# Fitting a nanobody to a Pseudomonas DUF1652 protein

A surface where a helix lies beside a strand poses a mixed chemical problem. Oily side chains such as leucine and methionine are easy to cover loosely but hard to fit closely, and any polar group buried among them needs a partner to replace the water it loses. Our target, a DUF1652 domain-containing protein from the Pseudomonas syringae group, offers such a surface, and the binder is a 123-residue nanobody.

Target sequence: MFSKTDIQRVLETAFLPSRCECVVASNETFSVKLLHPQSGDIQLYVMGLSFSEVESSRSIARLVLSLREQRDLMGQMELSMRRLA

Starting nanobody: QVQLVESGGGLVQAGGSLRLSCAASGFTIRGYTVGWYRQAPGKEREFVAAINGVLEKIYYADSVKGRFTISRDNAKNTVYLQMNSLKPEDTAVYYCAVIRYGYGYGDEGPLYWGQGTQVTVSS

Predicted starting complex, target first:
Amino acid sequence: MFSKTDIQRVLETAFLPSRCECVVASNETFSVKLLHPQSGDIQLYVMGLSFSEVESSRSIARLVLSLREQRDLMGQMELSMRRLA
Amino acid sequence: QVQLVESGGGLVQAGGSLRLSCAASGFTIRGYTVGWYRQAPGKEREFVAAINGVLEKIYYADSVKGRFTISRDNAKNTVYLQMNSLKPEDTAVYYCAVIRYGYGYGDEGPLYWGQGTQVTVSS
């Protein structure tokens, strides 16, 4: 049983060392922005996440793992693009 | 090396349909947000649609909802844009892109662009 505040609190600590900004966008949706701890550059920003998709510990964990994977993939691609330039 | 190659553009009558393809190499599309932008002459490039397979999210610009459908084929490492009920205002160069942030964000949006494919819709 998770309130919106509980979900925000869990997500905001789930991505260290990245800073996480979890912002309620509407009564039903939220966004997650992951920021580099030193530069403040955006590593990942996902909008349109539904509170109905994070009703349980299992679904929250699944979302966290997916977002961590996305952050890592975007970082690897960004490094690859910079080396080509 | 990351590559995105668009195909399927062309000339079509208003009300017609086209399907664009974006073949990707150097990465697996399932894990990334991949999508389409377009640029009409004299206008800024604008977001059209995007898909992320891991997050199971699909995004559309309001101007194309109900007419365009984005999809992916992971086996072919390809993203598609089915464009139906085409209008002259859909005329633009359509670009496939890897999107760094969720959908539609700013000058820091796409990480990588394809070469573009021209779509021209005549009245």

Every structure and outcome here is a computer prediction, with nothing measured at the bench. Residues are numbered sequentially along each chain, without an antibody numbering scheme. A script picks the changes and applies them to the best design so far, called the reference. The first reference is the starting nanobody, which the model cannot place reliably on the target.

Design 1. Together, N52H and L55M in the CDR2 loop and Y103F in CDR3 are predicted to reduce affinity. They introduce an imidazole ring, swap a branched side chain for a flexible one and remove a hydroxyl. The binding position remains uncertain, so no contact can explain the loss.

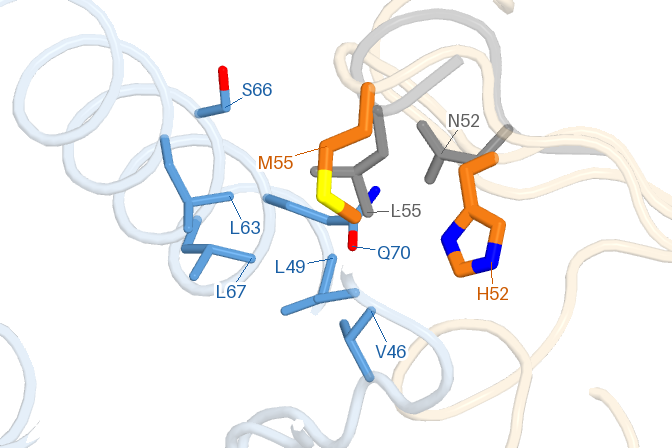
L55M and N52H near target Val46, Leu49, Leu63, Ser66, Leu67 and Gln70, with old side chains in gray, new ones in orange and target residues in blue. Dashes in these pictures mark polar contacts in a single prediction; some don't hold up in repeat predictions, and the text doesn't count them.

Design 2. N52H, V54L and R100V probably leave the binder holding less tightly, by the model's estimate. CDR2 gains bulk and CDR3 loses a positive charge, but again there is no trustworthy complex to interpret.

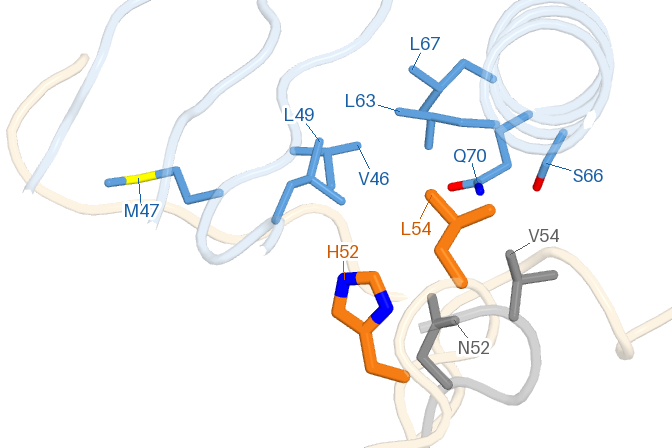
V54L and N52H near target Val46, Met47, Leu49, Leu63, Ser66, Leu67 and Gln70, with the old binder laid onto the new pose.

Design 3. Pairing F27R with Y32V is computed to be unfavorable. CDR1 gives up two aromatic rings for a charged chain and a small branched one, and the nanobody still finds no definite place to sit.

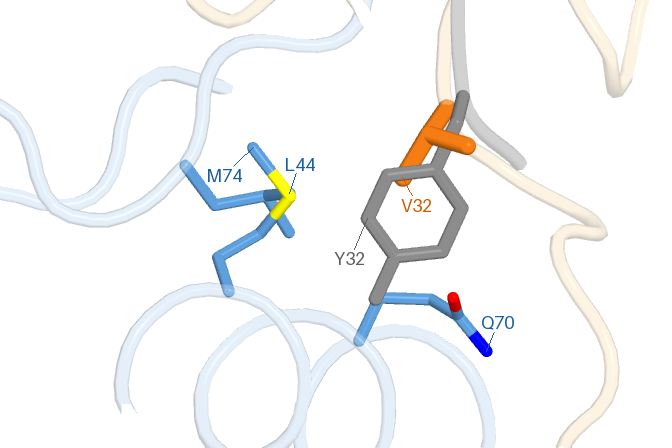
Y32V near target Leu44, Gln70 and Met74, with the old binder laid onto the new pose.

Design 4. With V98A, R100S and Y103R, predicted affinity is compromised. These changes shorten two CDR3 side chains and move a positive charge along the loop. The docking is still too uncertain to explain the result, and the starting nanobody remains the reference.

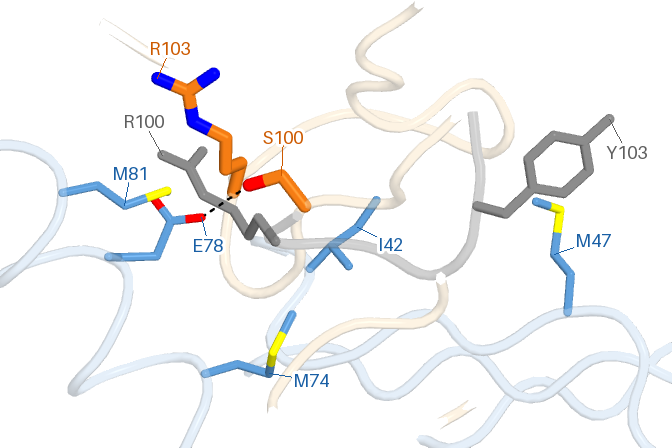
R100S and Y103R with target Ile42, Met47, Met74, Glu78 and Met81.

Design 5. Bearing V54M, Y101G and G102V, the binder is predicted to bind far more strongly. A credible complex now appears. In CDR2, Met54 lies against Ser66, Glu69 and Gln70 of the target helix. In CDR3, Val102 rests on the strand's Met47, while Gly101 just brushes target Tyr45. Methionine's reach and a less bulky position 101 may help the loops settle, though the credit cannot be divided. All three changes enter the reference.

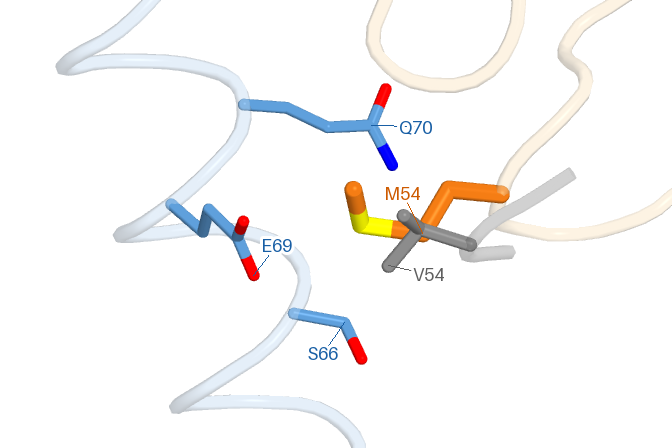
V54M beside target Ser66, Glu69 and Gln70.

Design 6. The variant with K57L and Y103G has enhanced predicted affinity. In CDR2, Lys57 gives up a salt bridge to target Glu53, a hydrogen bond to the Gly48 backbone and packing on Leu49, while its replacement only skims target residues 46 to 49. Gly103 loses the tyrosine's packing on target Tyr45, and the binder's Arg100 loses a hydrogen bond to the backbone of target Ile42. These losses do not explain a gain, but this design becomes the reference.

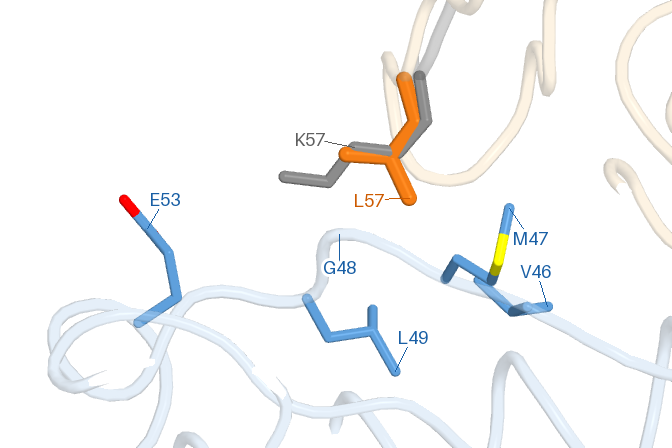
K57L beside target Val46, Met47, Gly48, Leu49 and Glu53.

Design 7. In the model, Y32M and Y59L probably leave the binder attached much less tightly. Met32 covers the same helix residues as the tyrosine it replaces: Leu73, Met74 and Met77. Leu59, however, loses both the packing on target Met47 and the hydrogen bond to its backbone. Other contacts shift too, with the binder's Val98 and Leu111 leaving target Met74 and Met77, respectively. Position 59 is the more obvious suspect, though the pair cannot prove it.

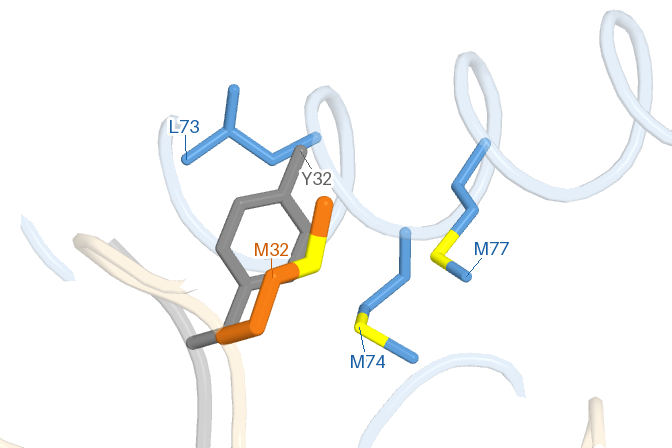
Y32M against target Leu73, Met74 and Met77.

Design 8. Y59M alone is computed to be strongly unfavorable. The new CDR2 methionine still presses on target Met47, but has no hydroxyl to bond with its backbone. The binder's Met54 also slips off target Ser66 and Gln70, and new contacts from Leu55 and Gly31 do not compensate. Nonpolar contact is apparently not enough here: Tyr59 seems to anchor the loop with its ring and hydroxyl together.

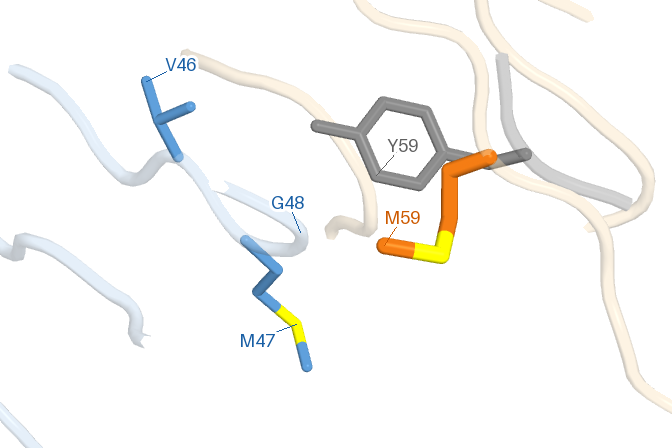
Y59M beside target Val46, Met47 and Gly48.

Design 9. Predicted affinity is compromised by G31L and I99W. In CDR1, Leu31 makes a backbone hydrogen bond to target Gln70, which the glycine only grazed. In CDR3, Trp99 makes as little contact with target Met74 as the isoleucine did. Despite some gains elsewhere, the binder's Tyr59 loses its hydrogen bond, and Val2 and Met54 lose some helix packing. The added bulk may nudge the binder off better contacts.

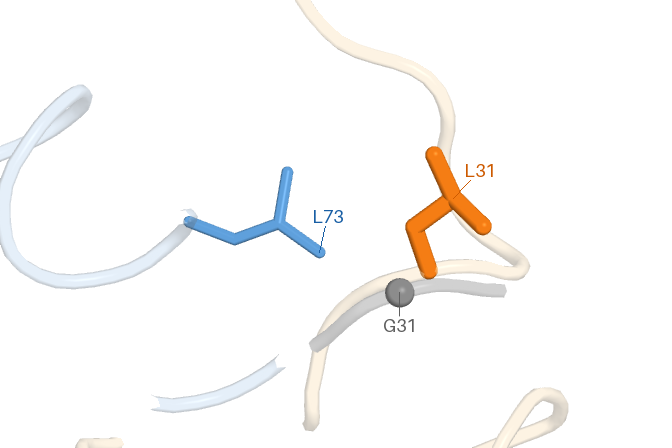
G31L next to target Leu73.

Design 10. Carrying N52D, G101Y and E108D, the binder is expected to bind far less strongly. Asp52 keeps the hydrogen bond to target Gln70, while the shorter Asp108 loses the glutamate's light contacts. Tyr101 adds packing on target Ile42 and Tyr45, but the binder's neighboring Arg100 loses its backbone-to-backbone hydrogen bond with Tyr45. The ring may displace CDR3 from the strand, although the other changes could contribute.

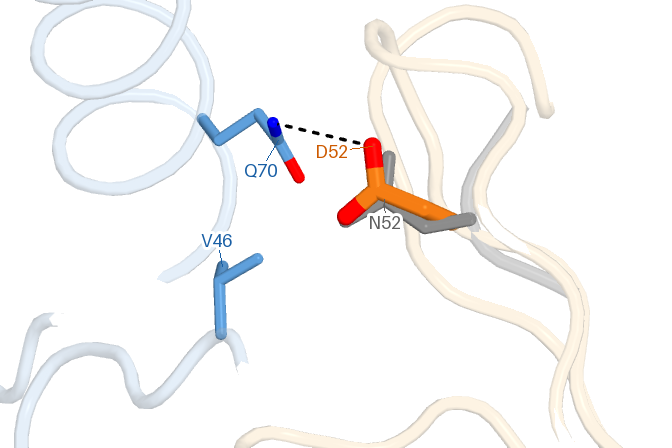
N52D near target Val46 and Gln70.

Design 11. G31A is predicted to be an affinity-reducing change. Ala31 gains the backbone hydrogen bond to target Gln70, and the binder's Arg100 regains its bond to Ile42, so the contacts do not account for the decline. Since leucine also appears in a weaker design, this part of CDR1 may need glycine's small size or backbone freedom.

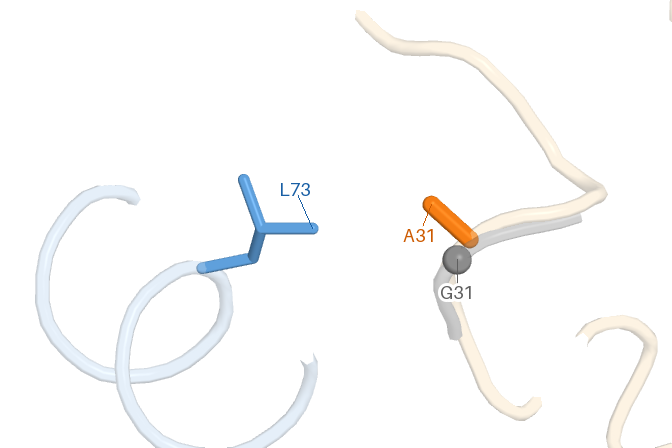
G31A next to target Leu73.

Design 12. M54T, L55Q and Y59W probably loosen the modelled binding a great deal. The complex can no longer be placed reliably. In the reference, these three CDR2 residues grip the target helix, Val46 and Met47, respectively, so the loop may be losing several supports at once.

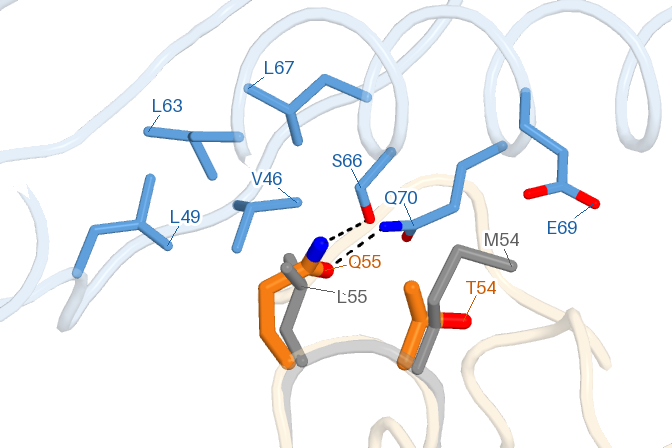
L55Q and M54T near target Val46, Leu49, Leu63, Ser66, Leu67, Glu69 and Gln70.

Design 13. T33I is computed to be strongly favorable. In CDR1, Thr33 has no lasting contact with the target, whereas Ile33 lightly meets Leu44, Tyr45 and Gln70, between strand and helix. The binder also gains hydrogen bonds from the Gly31 backbone to target Gln70 and from Arg100 to the Ile42 backbone. Isoleucine keeps threonine's branching near the backbone while replacing its hydroxyl with hydrocarbon, which may seat the surrounding loops better. This is the new reference.

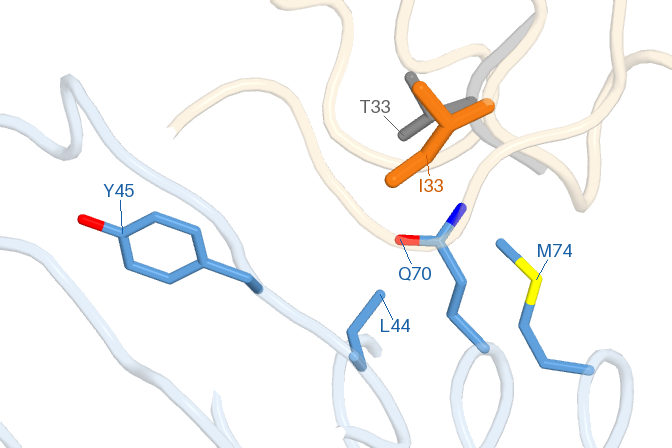
T33I among target Leu44, Tyr45, Gln70 and Met74.

Design 14. With L55Q and V102Y, predicted affinity falls. Gln55 keeps the contact with target Val46, adds Leu67 and hydrogen-bonds to Ser66 and Gln70. Tyr102, though, only skims Tyr45 and Met47, giving up valine's close fit on Met47. That loss, or the cost of burying a polar amide, may outweigh the new bonds.

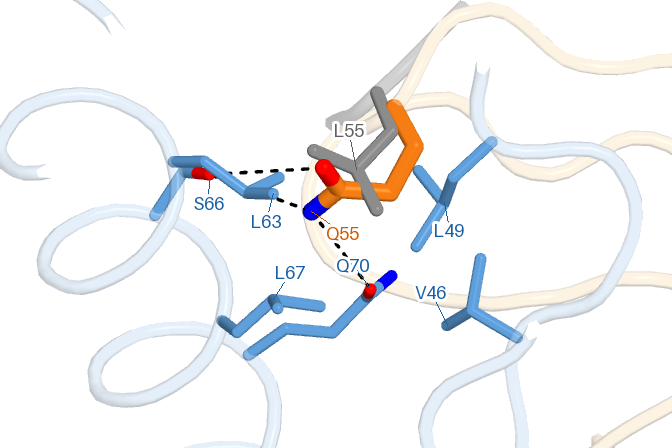
L55Q among target Val46, Leu49, Leu63, Ser66, Leu67 and Gln70.

Design 15. Bearing I33L, the binder is predicted to bind far less strongly. Leu33 retains a faint contact with target Gln70 but no longer reaches Leu44 or Tyr45. Leucine and isoleucine are isomers, so shape is the likely cause. Together with the threonine result, this suggests that position 33 needs both a nonpolar side chain and branching close to the backbone.

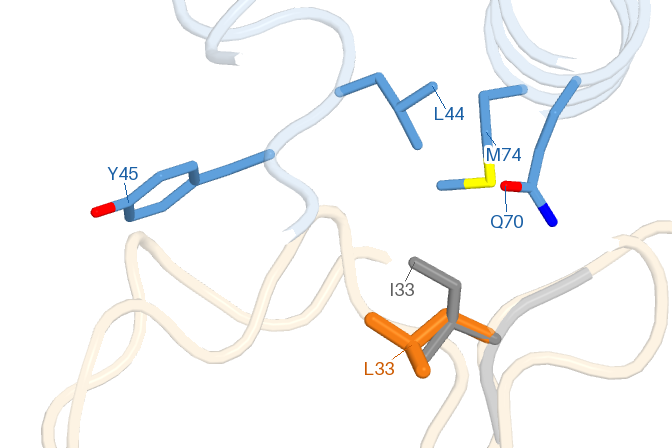
I33L among target Leu44, Tyr45, Gln70 and Met74.

Design 16. The G101L and E108V variant shows a large reduction in predicted affinity. Leu101 presses on target Ile42 and Tyr45, while Val108 loses the glutamate's contact with Ile42. The binder's Tyr32 and Arg100 lose their hydrogen bonds to the backbones of target Leu73 and Ile42. As in design 10, filling position 101 coincides with the loss of an Arg100 bond, but both designs also alter Glu108, so the effects cannot be separated.

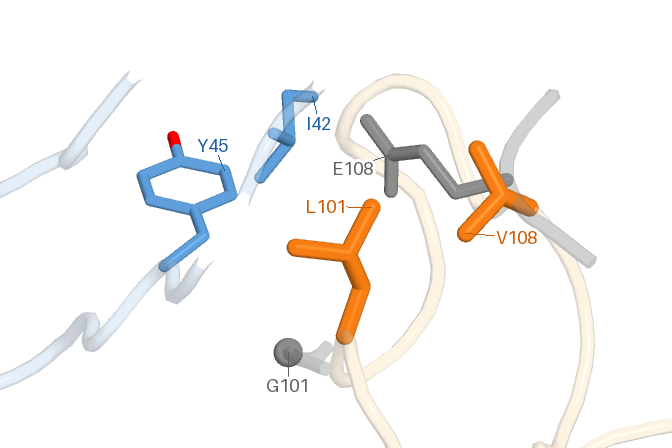
G101L and E108V near target Ile42 and Tyr45.

Design 17. M54A probably leaves the binder less tightly bound, the model suggests. Methionine spans target Ser66, Glu69 and Gln70, while alanine only just reaches Gln70. This single change suggests that a long side chain earns its place here by lying along the helix, even against polar residues.

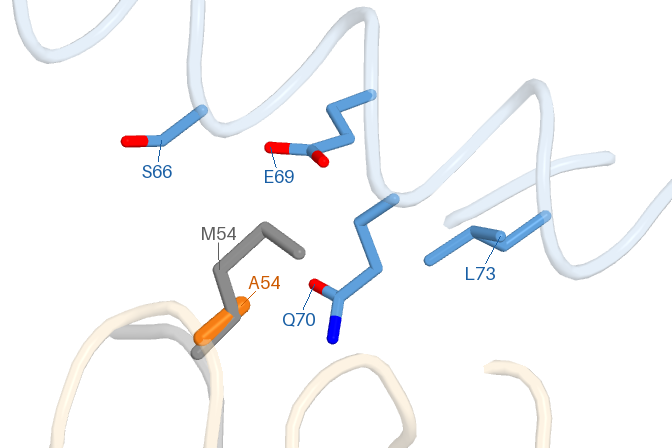
M54A near target Ser66, Glu69, Gln70 and Leu73.

Design 18. F27Y with Y59L is computed to be strongly unfavorable. Tyr27 rests on target Met77 as the phenylalanine does, though the binder's Leu111 loses its contact there. Leu59 forfeits the backbone hydrogen bond and most of the packing at target Met47. Given design 8, losing Tyr59 is the likelier cause.

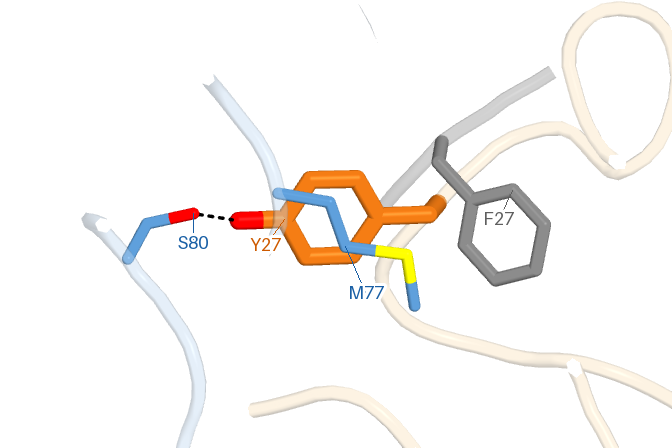
F27Y beside target Met77 and Ser80.

Design 19. Predicted affinity is severely compromised by N52Y, V102E and G103D, and the complex loses its reliable placement. A large ring replaces the asparagine that bonds to target Gln70, and two acidic residues replace those next to the nonpolar Met47. Crowding, the cost of burying charge, or both could be responsible.

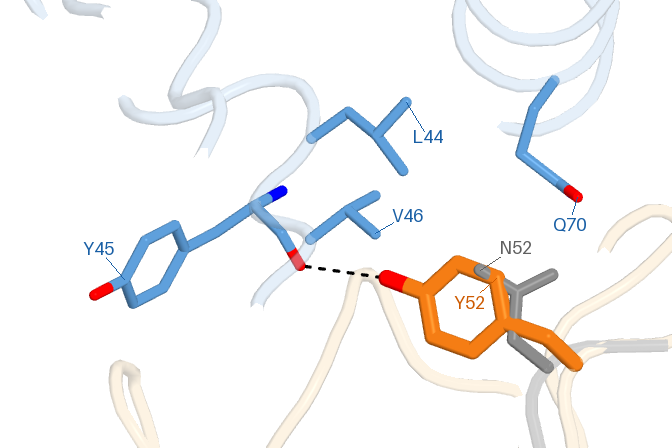
N52Y near target Leu44, Tyr45, Val46 and Gln70.

Design 13 is the best overall, with a confidently modelled interface and far stronger predicted binding than the start. It carries T33I, V54M, K57L, Y101G, G102V and Y103G.

Final nanobody: QVQLVESGGGLVQAGGSLRLSCAASGFTIRGYIVGWYRQAPGKEREFVAAINGMLELIYYADSVKGRFTISRDNAKNTVYLQMNSLKPEDTAVYYCAVIRGVGGYGDEGPLYWGQGTQVTVSS

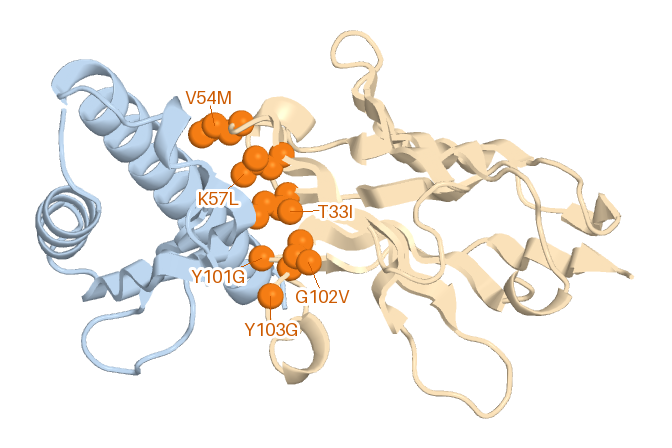
The final complex, with the target in pale blue, the binder in pale orange and side chains that differ from the start as orange spheres.

The predictions favor a binder that holds helix and strand together. On the helix, the binder's Val2, Phe27, Tyr32, Val98, Leu111 and Tyr112 supply nonpolar cover for the patch formed by Leu73, Met74, Met77 and Met81. A long methionine at binder position 54 lies further along, while Asn52 and the Gly31 backbone hydrogen-bond to target Gln70.

On the strand, the model favors partners for the target's backbone. Tyr59 bonds to and packs on target Met47, which the compact Val102 also covers. Arg100 bonds to the backbones of target Ile42 and Tyr45 and forms a salt bridge with Glu78 on the helix, though it is never tested alone. Between the two surfaces, binder position 33 does best with isoleucine.

The clearest things to avoid, by these predictions, are replacing Tyr59, putting leucine at 33, trimming Met54 and adding a side chain at Gly31. Bulk at 101, changes to Glu108 and acidic residues at 102 and 103 also look risky, although that evidence comes from combined changes. Extra contacts alone are a poor guide on this target, since several designs gain them and still lose predicted affinity.